# Nanobody substitutions at a MarR-type helix-turn-helix domain

A tyrosine sat at the centre of the site, on a helix and next to a lysine, offering an aromatic face for a binder to pack against. The target was an HTH MarR-type domain-containing protein from Parvularculaceae, and the binder was a 126-residue nanobody. All structures and outcomes were computed, not measured, with each effect taken from a comparison of predicted interfaces.

Target sequence: MSEERDIAPDRKARGIALLLEQTARLVYDEKQPRALHAVQWSALRYLERAGAKSRNVAGLAKYLGVTSGPASRTAASLVSRGLAEVMDSPTDSRTKIINLTDAGHAALEHDPLNRCARIVHELGDDELSTLALALNKLHSRLSKPSDD

Starting nanobody: QVQLVESGGGPVEAGGSLRLSCAASGRIFDMYSMAWFRQAPGKEREFLSVLLWINGATSIADSVKGRFTMSRDPAKITVYLQMNGLKPEDTAVYYCAASDKDLVGPDLEPSDFEDWGQGTQVTVSS

The predicted pose of the binder on its target:
């Protein structure tokens, strides 16, 4: 016997889920040949915000939620674009440090998330509180592995 | 400023388990990472674990790896420290800390964190 007859989400819930997905896609413009992808923007934000001891491939991998291979490739893509550079840690020569270049810092002044954040800021306090609570609940539930 | 309140400490027998909680309030959107430290009598605060708030990823100190696990509940704005296989050496005041930076251990120090709770006592008897 199957676990139960699963009830499809009602049309309102599915519509909201679709709207969430479409809204997130509007944050990034990936149509231009050299536009940064969402993961590259996430890496730039990490490298700007991370503590000095954490600006390395291992920290980036933890932040992106990936293994070191994909994280290293993302870091390499930023280096290739002149947005980041790699050097030996002054306190541990076995560790490579990834720092933003001046171009990397300048790119973040045009982070597409900034426009999204300005729009979010224009919401009223009640809307902000409700949205934050709802997004936090969704993120928590989606972050858990699916169980069957 | 983020306010941090630890709970769940107390006496426990060796080999036992405890789960500590740390609830955050205040300017929580400035909070990018949270950590657990402990301080045994006469010793400096020792780093135990750090969690990146954005995705819940954790790093844990080698001294407690395999016994201690850090997790979060984003809906309650709370992190936890699950402590298993407790030993008398684990007796300490346990502190929760928060930073406005993304921090990944294991070489983190108290000076890496701006906000601290008042601590909760864990006492492990033989």
């Amino acid at each position: 016997m199957s676990e139960e007859r699963d009830i499809a989400p009602d049309r309102k819930a599915r519509g909201i889920a679709l709207l969430l997905e479409q809204t997130a896609r509007l944050v990034y413009d990936e149509k231009q040949p050299r536009a940064l992808h969402a993961v590259q923007w996430s890496a730039l934000r990490y490298l700007e915000r991370a503590g000095a001891k954490s600006r390395n491939v291992a920290g980036l991998a933890k932040y992106l939620g990936v293994t070191s291979g994909p994280a290293s490739r993302t870091a390499a893509s930023l280096v290739s674009r002149g947005l980041a550079e790699v050097m030996d840690s002054p306190t541990d020569s076995r560790t490579k440090i990834i720092n933003l270049t001046d171009a990397g810092h300048a790119a973040l002044e045009h982070d597409p998330l900034n426009r999204c954040a300005r729009i979010v800021h224009e919401l009223g306090d009640d809307e902000l509180s409700t949205l934050a609570l709802a997004l936090n609940k969704l993120h928590s539930r989606l972050s858990k592995p699916s169980d069957d | 400023q983020v306010q941090l309140v630890e709970s769940g400490g107390g006496p426990v027998e060796a080999g036992g388990s405890l789960r500590l909680s740390c609830a955050a309030s205040g300017r929580i959107f400035d909070m990018y990472s949270m950590a657990w430290f402990r301080q045994a009598p006469g010793k400096e605060r020792e780093f135990l674990s750090v969690l990146l708030w954005i995705n819940g990823a954790t790093s844990i100190a080698d001294s407690v790896k395999g016994r201690f696990t850090m997790s979060r509940d984003p809906a309650k704005i709370t992190v936890y420290l699950q402590m298993n296989g407790l030993k008398p050496e684990d007796t300490a005041v346990y502190y929760c800390a928060a930073s406005d930076k993304d921090l990944v251990g294991p070489d983190l120090e108290p000076s890496d964190f701006e906000d601290w709770g008042q601590g909760t006592q864990v006492t492990v008897s033989s």

Numbering runs sequentially along each chain and follows no antibody scheme. The binder's CDR2 lay against that pair, target Lys62 and Tyr63, while CDR3 reached target Tyr46 and the loop at Gly51. Each variant was made from, and compared with, the best design so far, called the parent.

## Tryptophan in place of Leu52, glutamate in place of Leu103, leucine in place of Asp112

Binder Leu52 in CDR2 packed against target Lys62 and Tyr63. In CDR3, Leu103 grazed target Gly51 and Ser54, and Asp112 formed a salt bridge with target Lys53. Following these substitutions, the complex was predicted to be far less stable, and the parent stayed. No reliable pose emerged. Crowding by tryptophan or loss of the salt bridge could have contributed.

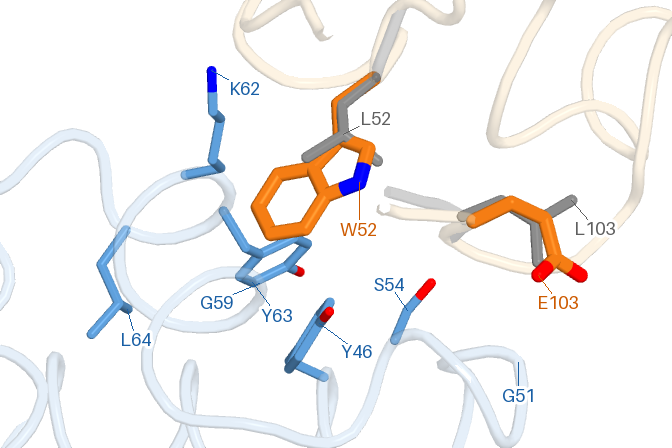
Trp52 and Glu103 laid onto the parent's pose near target Ser54, Lys62 and Tyr63, with old side chains gray, new ones orange and target residues blue. These views use one predicted model apiece and draw its polar contacts as dashes; the text counts only contacts that most of the models share.

## Valine in place of Asp102, serine in place of Val104

In CDR3, Asp102 lay against target Tyr46 and Tyr63 and hydrogen-bonded to target Gly51, backbone to backbone. Val104 packed on target Ser54, Gly59 and Lys62, its backbone bonded to Ser54. The prediction placed this variant below the parent, and it was dropped. Val102 added contacts with target Arg49, and Ser104 made another hydrogen bond to Ser54 but lost valine's packing. That nonpolar contact may have been worth more than the bond.

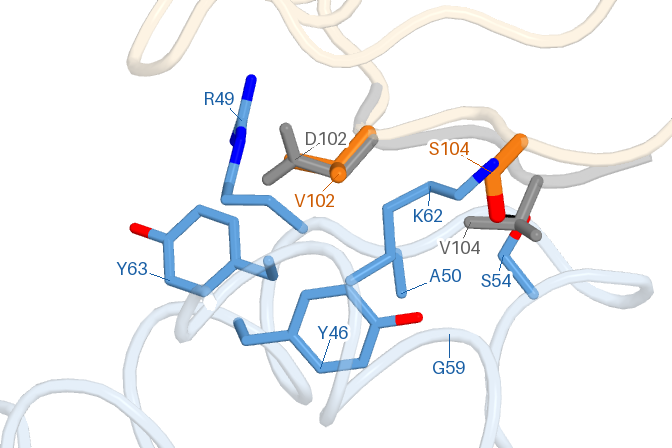
Val102 and Ser104 with target Tyr46, Arg49, Ser54, Lys62 and Tyr63.

## Glutamine in place of Phe29, tyrosine in place of Ser59

Phe29 in CDR1 rested on target Ala132, and Ser59 in CDR2 only brushed target Lys62. Predicted binding dropped sharply, so the parent remained. Neither new residue held a steady contact, and framework Pro74 stopped packing on target Ser140. That edge of the interface may have loosened.

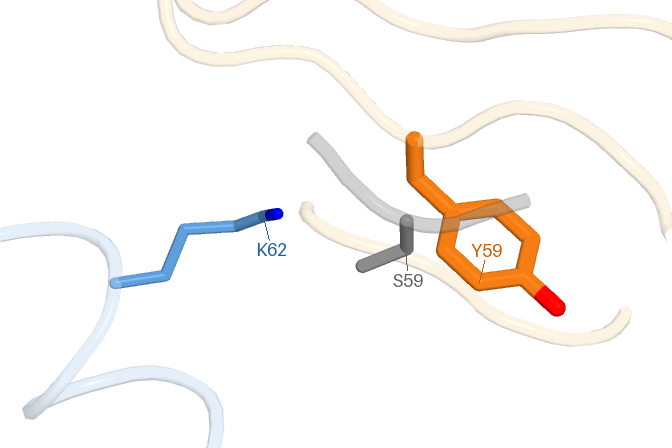
Tyr59 beside target Lys62.

## Phenylalanine in place of Leu52, glycine in place of Ser59

Binder Leu52 leaned on target Lys62 and Tyr63, while Ser59 hardly reached Lys62. If tested, this variant was expected to come out far behind the parent, and it was set aside. It had no dependable pose. A rigid ring may have fitted poorly at 52, or glycine may have made CDR2 too flexible.

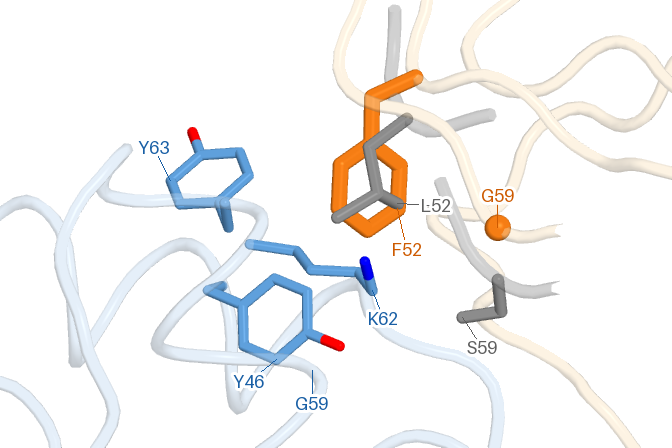
Phe52 and Gly59 of the binder near target Lys62 and Tyr63.

## Glutamine in place of Asn55, serine in place of Val104

Asn55 in CDR2 hydrogen-bonded to the backbone of target Lys62 and Tyr63, and binder Val104 covered target Ser54, Gly59 and Lys62. After these substitutions, predicted affinity was lower, and the parent was kept. Gln55 merely packed on Tyr63, perhaps too long to place its amide for the same bonds. Binder Ile54 lost touch with Tyr63, and Ser104 kept only its backbone bond.

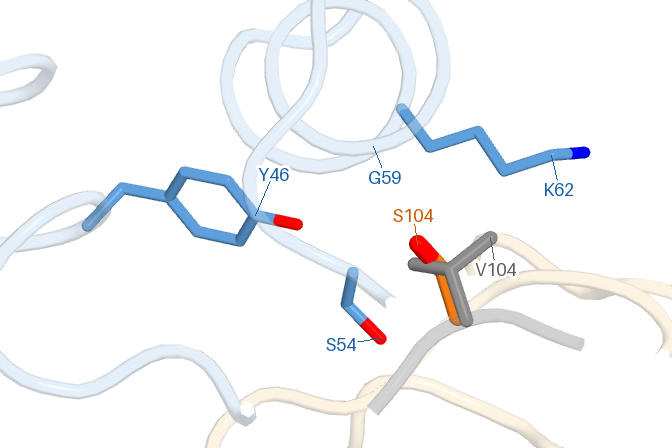
Ser104 near target Ser54, Gly59 and Lys62.

## Arginine in place of Ser59, asparagine in place of Asp102

Binder Ser59 skimmed target Lys62, and Asp102 sat against target Tyr46 and Tyr63. The modelled complex was about equally stable, leaving the parent in place. Arg59 found no steady partner, while Asn102 kept the tyrosine packing and added a backbone bond to target Arg49. Binder Asp100 gained a salt bridge to Arg49, but binder Lys101 brought a like charge close to it. Position 102 apparently did not need a negative charge.

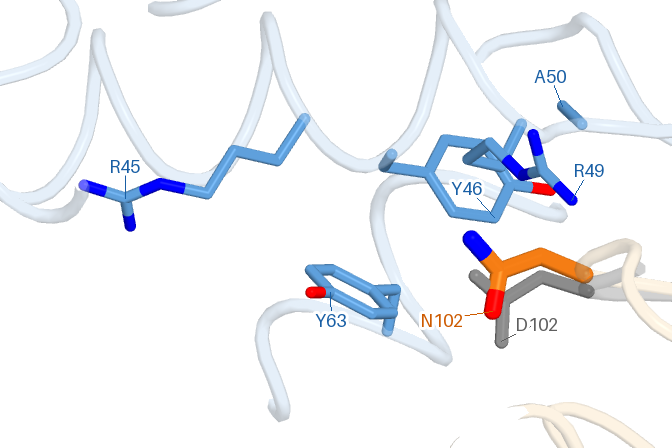
Asn102 among target Tyr46, Arg49 and Tyr63.

## Aspartate in place of Leu52, valine in place of Asn55, tyrosine in place of Asp100

Binder Leu52 and Asn55 held target Lys62 and Tyr63 by packing and hydrogen bonding, respectively. Asp100 in CDR3 grazed target Arg49. The prediction put the variant far below the parent, which stayed. No trustworthy pose was found, plausibly because aspartate is poor at nonpolar packing and valine's side chain cannot hydrogen-bond.

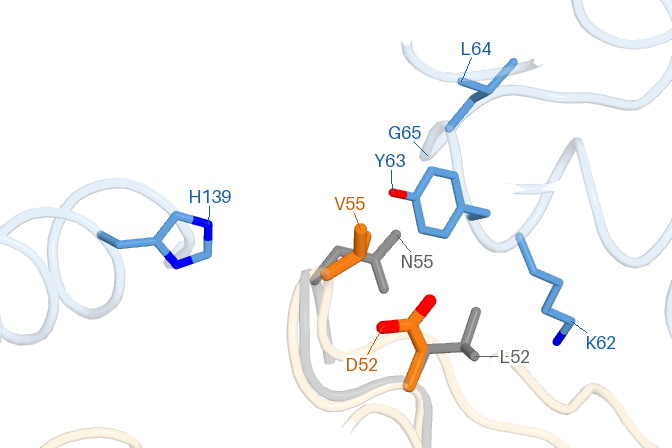
Val55 and Asp52 laid onto the parent's pose beside target Lys62 and Tyr63.

## Glutamate in place of Asp102, lysine in place of Asp107

Binder Asp102 touched target Tyr46, Gly51 and Tyr63, and the backbone of Asp107 in CDR3 bonded to target Lys53. Predicted binding rose, and this variant became the parent. Glu102 kept the old contacts, added packing on target Arg49 and Ala50, and bonded to the Arg49 backbone. Lys107 made no steady contact, while binder Arg72 gained a hydrogen bond to target His139. Glutamate's longer reach was a likely contributor, though neither substitution was tried alone.

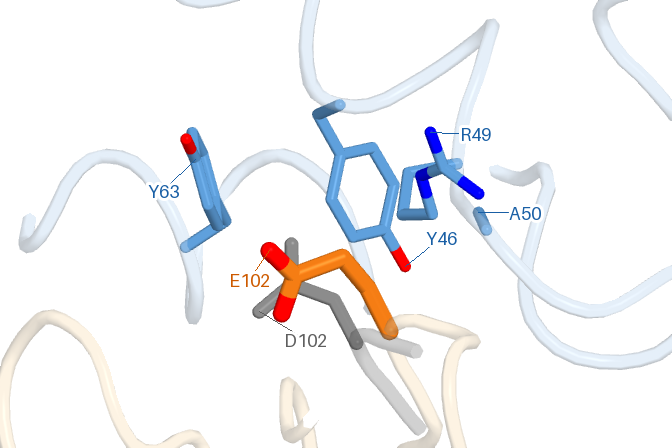
Glu102 with target Tyr46, Arg49, Ala50 and Tyr63.

## Histidine in place of Leu52, isoleucine in place of Glu102

Binder Leu52 spanned target Lys62 and Tyr63, and Glu102 lay among target Tyr46, Arg49, Ala50 and Tyr63. In a test, the variant was expected to fall far behind the parent, so it was dropped. His52 lost Lys62 and Ile102 lost Ala50. Binder Ile54 left Tyr63, and Asn55 gave up its bonds to the target backbone. CDR2 appeared to have shifted, at a cost that new contacts elsewhere did not repay.

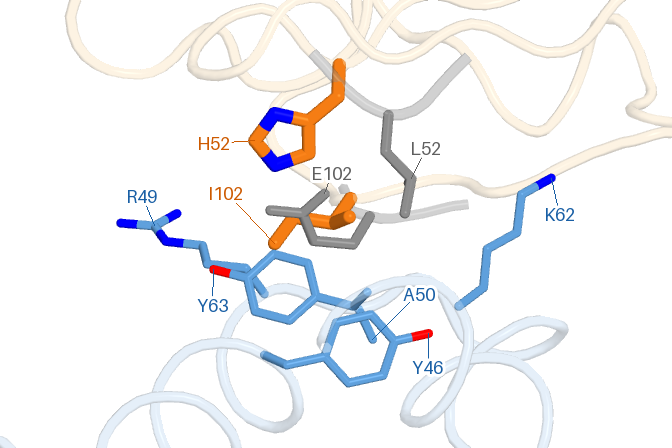
Ile102 and His52 near target Tyr46, Arg49, Lys62 and Tyr63.

## Valine in place of Tyr32, proline in place of Leu52

Tyr32 in CDR1 packed on target Arg49, and binder Leu52 on target Lys62 and Tyr63. Predicted affinity was much lower, and the parent stood. With no reliable pose, the cause was uncertain, but proline may have distorted the CDR2 backbone.

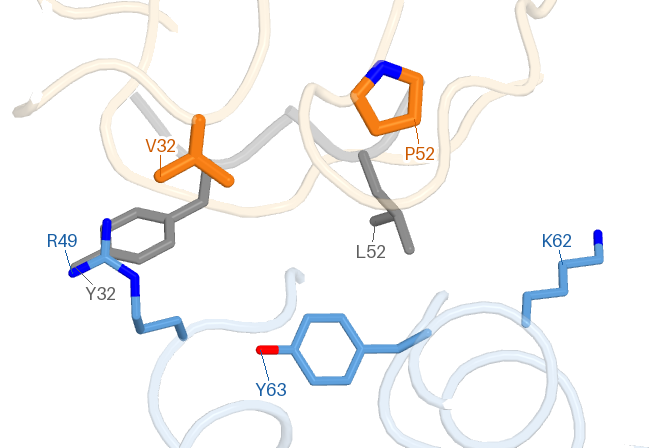
Pro52 and Val32 with target Arg49, Lys62 and Tyr63.

## Leucine in place of Tyr32, phenylalanine in place of Glu102, alanine in place of Val104

Binder Tyr32 met target Arg49, Glu102 reached target Tyr46, Arg49, Ala50 and Tyr63, and Val104 covered target Ser54, Gly59 and Lys62. The complex was predicted to be more stable, and all three substitutions passed into the new parent. Leu32 still packed on Arg49, and Ala104 kept the Ser54 backbone bond and the Lys62 contact. Phe102 retained all of glutamate's contacts. An aromatic ring plausibly suited the two tyrosines better than a carboxylate, although its share of the gain was not isolated.

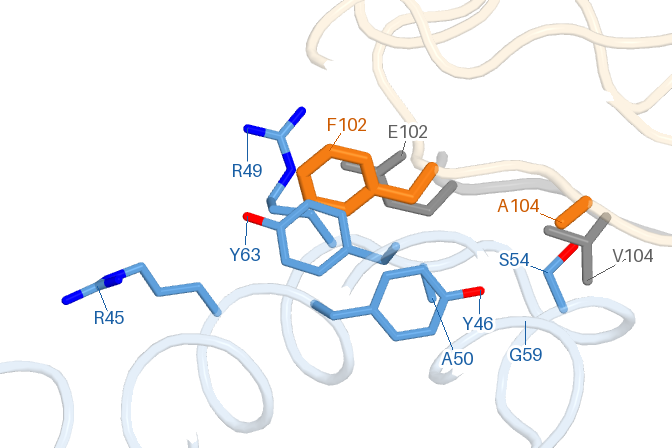
Phe102 and Ala104 with target Tyr46, Arg49, Ala50, Ser54 and Tyr63.

## Tyrosine in place of Phe29, isoleucine in place of Leu52, leucine in place of Phe102

Binder Phe29 no longer had a steady contact. Leu52 lay on target Lys62 and Tyr63, and Phe102 on target Tyr46, Arg49, Ala50 and Tyr63. The prediction placed the variant about level with the parent, which was retained. Tyr29 had no steady partner either, Ile52 lost Lys62 and Leu102 lost Ala50. Both still packed on Tyr63, suggesting that aliphatic side chains of this size were adequate.

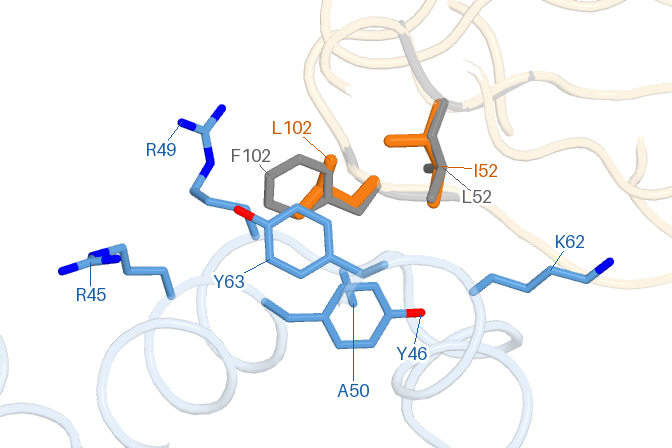
Leu102 and Ile52 near target Tyr46, Arg49, Lys62 and Tyr63.

## Valine in place of Ala104, glutamine in place of Glu114

Binder Ala104 bonded to target Ser54 and touched target Lys62, while Glu114 in CDR3 had no steady contact. Predicted binding stayed roughly level, and the parent was unchanged. Val104 restored packing on target Ser54 and Gly59, and Gln114 engaged nothing steadily. Either small nonpolar residue seemed sufficient at 104.

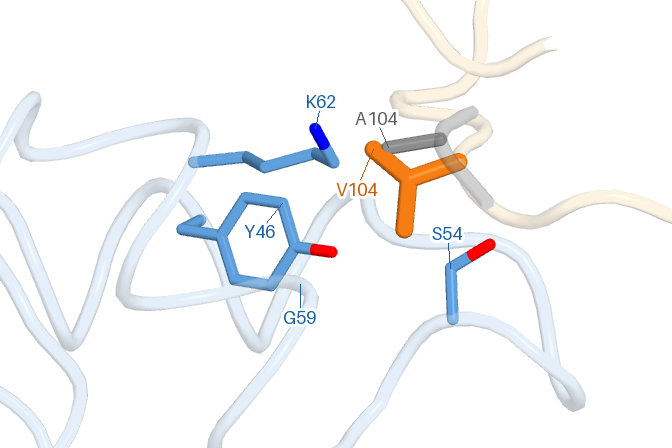
Val104 against target Ser54, Gly59 and Lys62.

## Leucine in place of Phe29, valine in place of Phe102

Binder Phe29 lacked a steady partner, whereas Phe102 packed on target Tyr46, Arg49, Ala50 and Tyr63. If tested, the variant was expected to trail the parent by a wide margin, and it was discarded. No dependable pose emerged. Valine may have been too short to replace the ring, though an effect of Leu29 on CDR1 could not be excluded.

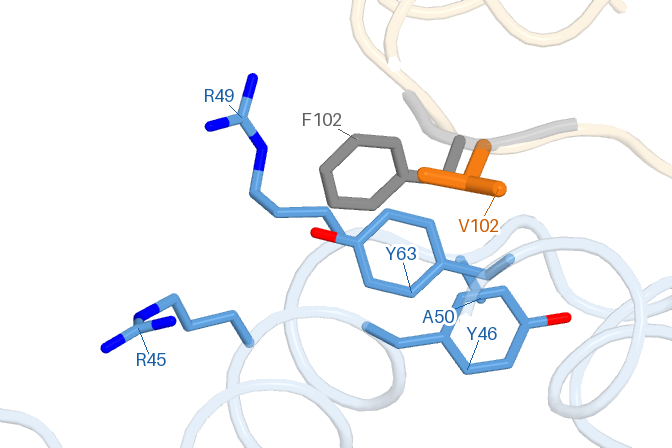
Val102 near target Tyr46, Arg49, Ala50 and Tyr63.

## Glutamine in place of Thr58, leucine in place of Phe102, histidine in place of Ala104

The backbone of Thr58 in CDR2 bonded to target Lys62. Binder Phe102 lay among target Tyr46, Arg49, Ala50 and Tyr63, and Ala104 met target Ser54 and Lys62. Predicted affinity was far lower, and the parent stayed. Gln58 and Leu102 preserved the old contacts, and His104 added target Ala58 and Gly59, so the contacts did not explain the loss. Leucine had been tolerated at 102 before, which cast suspicion on the other two substitutions.

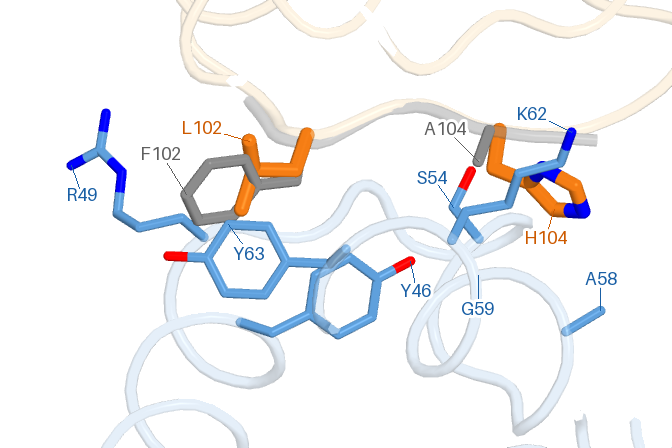
Leu102 and His104 with target Tyr46, Arg49, Ser54, Gly59, Lys62 and Tyr63.

## The resulting design

The best design carried leucine in place of Tyr32, phenylalanine in place of Asp102, alanine in place of Val104 and lysine in place of Asp107. It was predicted to bind far better than the starting nanobody, with a confidently modelled interface.

Final nanobody: QVQLVESGGGPVEAGGSLRLSCAASGRIFDMLSMAWFRQAPGKEREFLSVLLWINGATSIADSVKGRFTMSRDPAKITVYLQMNGLKPEDTAVYYCAASDKFLAGPKLEPSDFEDWGQGTQVTVSS

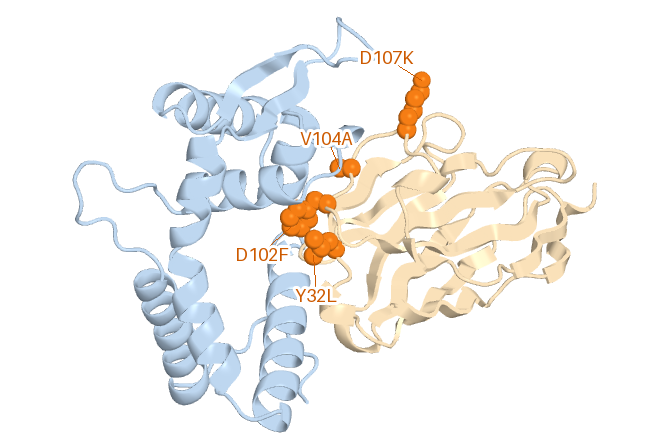
The whole final complex, with the target pale blue, the binder pale orange and side chains that differ from the start as orange spheres.

## What the predictions favored

Binder position 102 anchored CDR3, packing on target Tyr46, Arg49, Ala50 and Tyr63, with backbone bonds to target Arg49 and Gly51. The predictions favored phenylalanine there, with leucine tolerated in one combination. Valine and isoleucine, both branched near the backbone, appeared only in weaker variants. Target Arg49 was also met by binder Leu32 and a salt bridge from Asp100.

Around target Lys62 and Tyr63, the predictions favored leucine or isoleucine at binder 52, asparagine at 55 to bond to the target backbone, and alanine or valine at 104. Every variant with an aromatic residue, histidine, aspartate or proline at 52, or with serine or histidine at 104, fared worse. Because substitutions always came in groups, these were recurring patterns rather than isolated effects.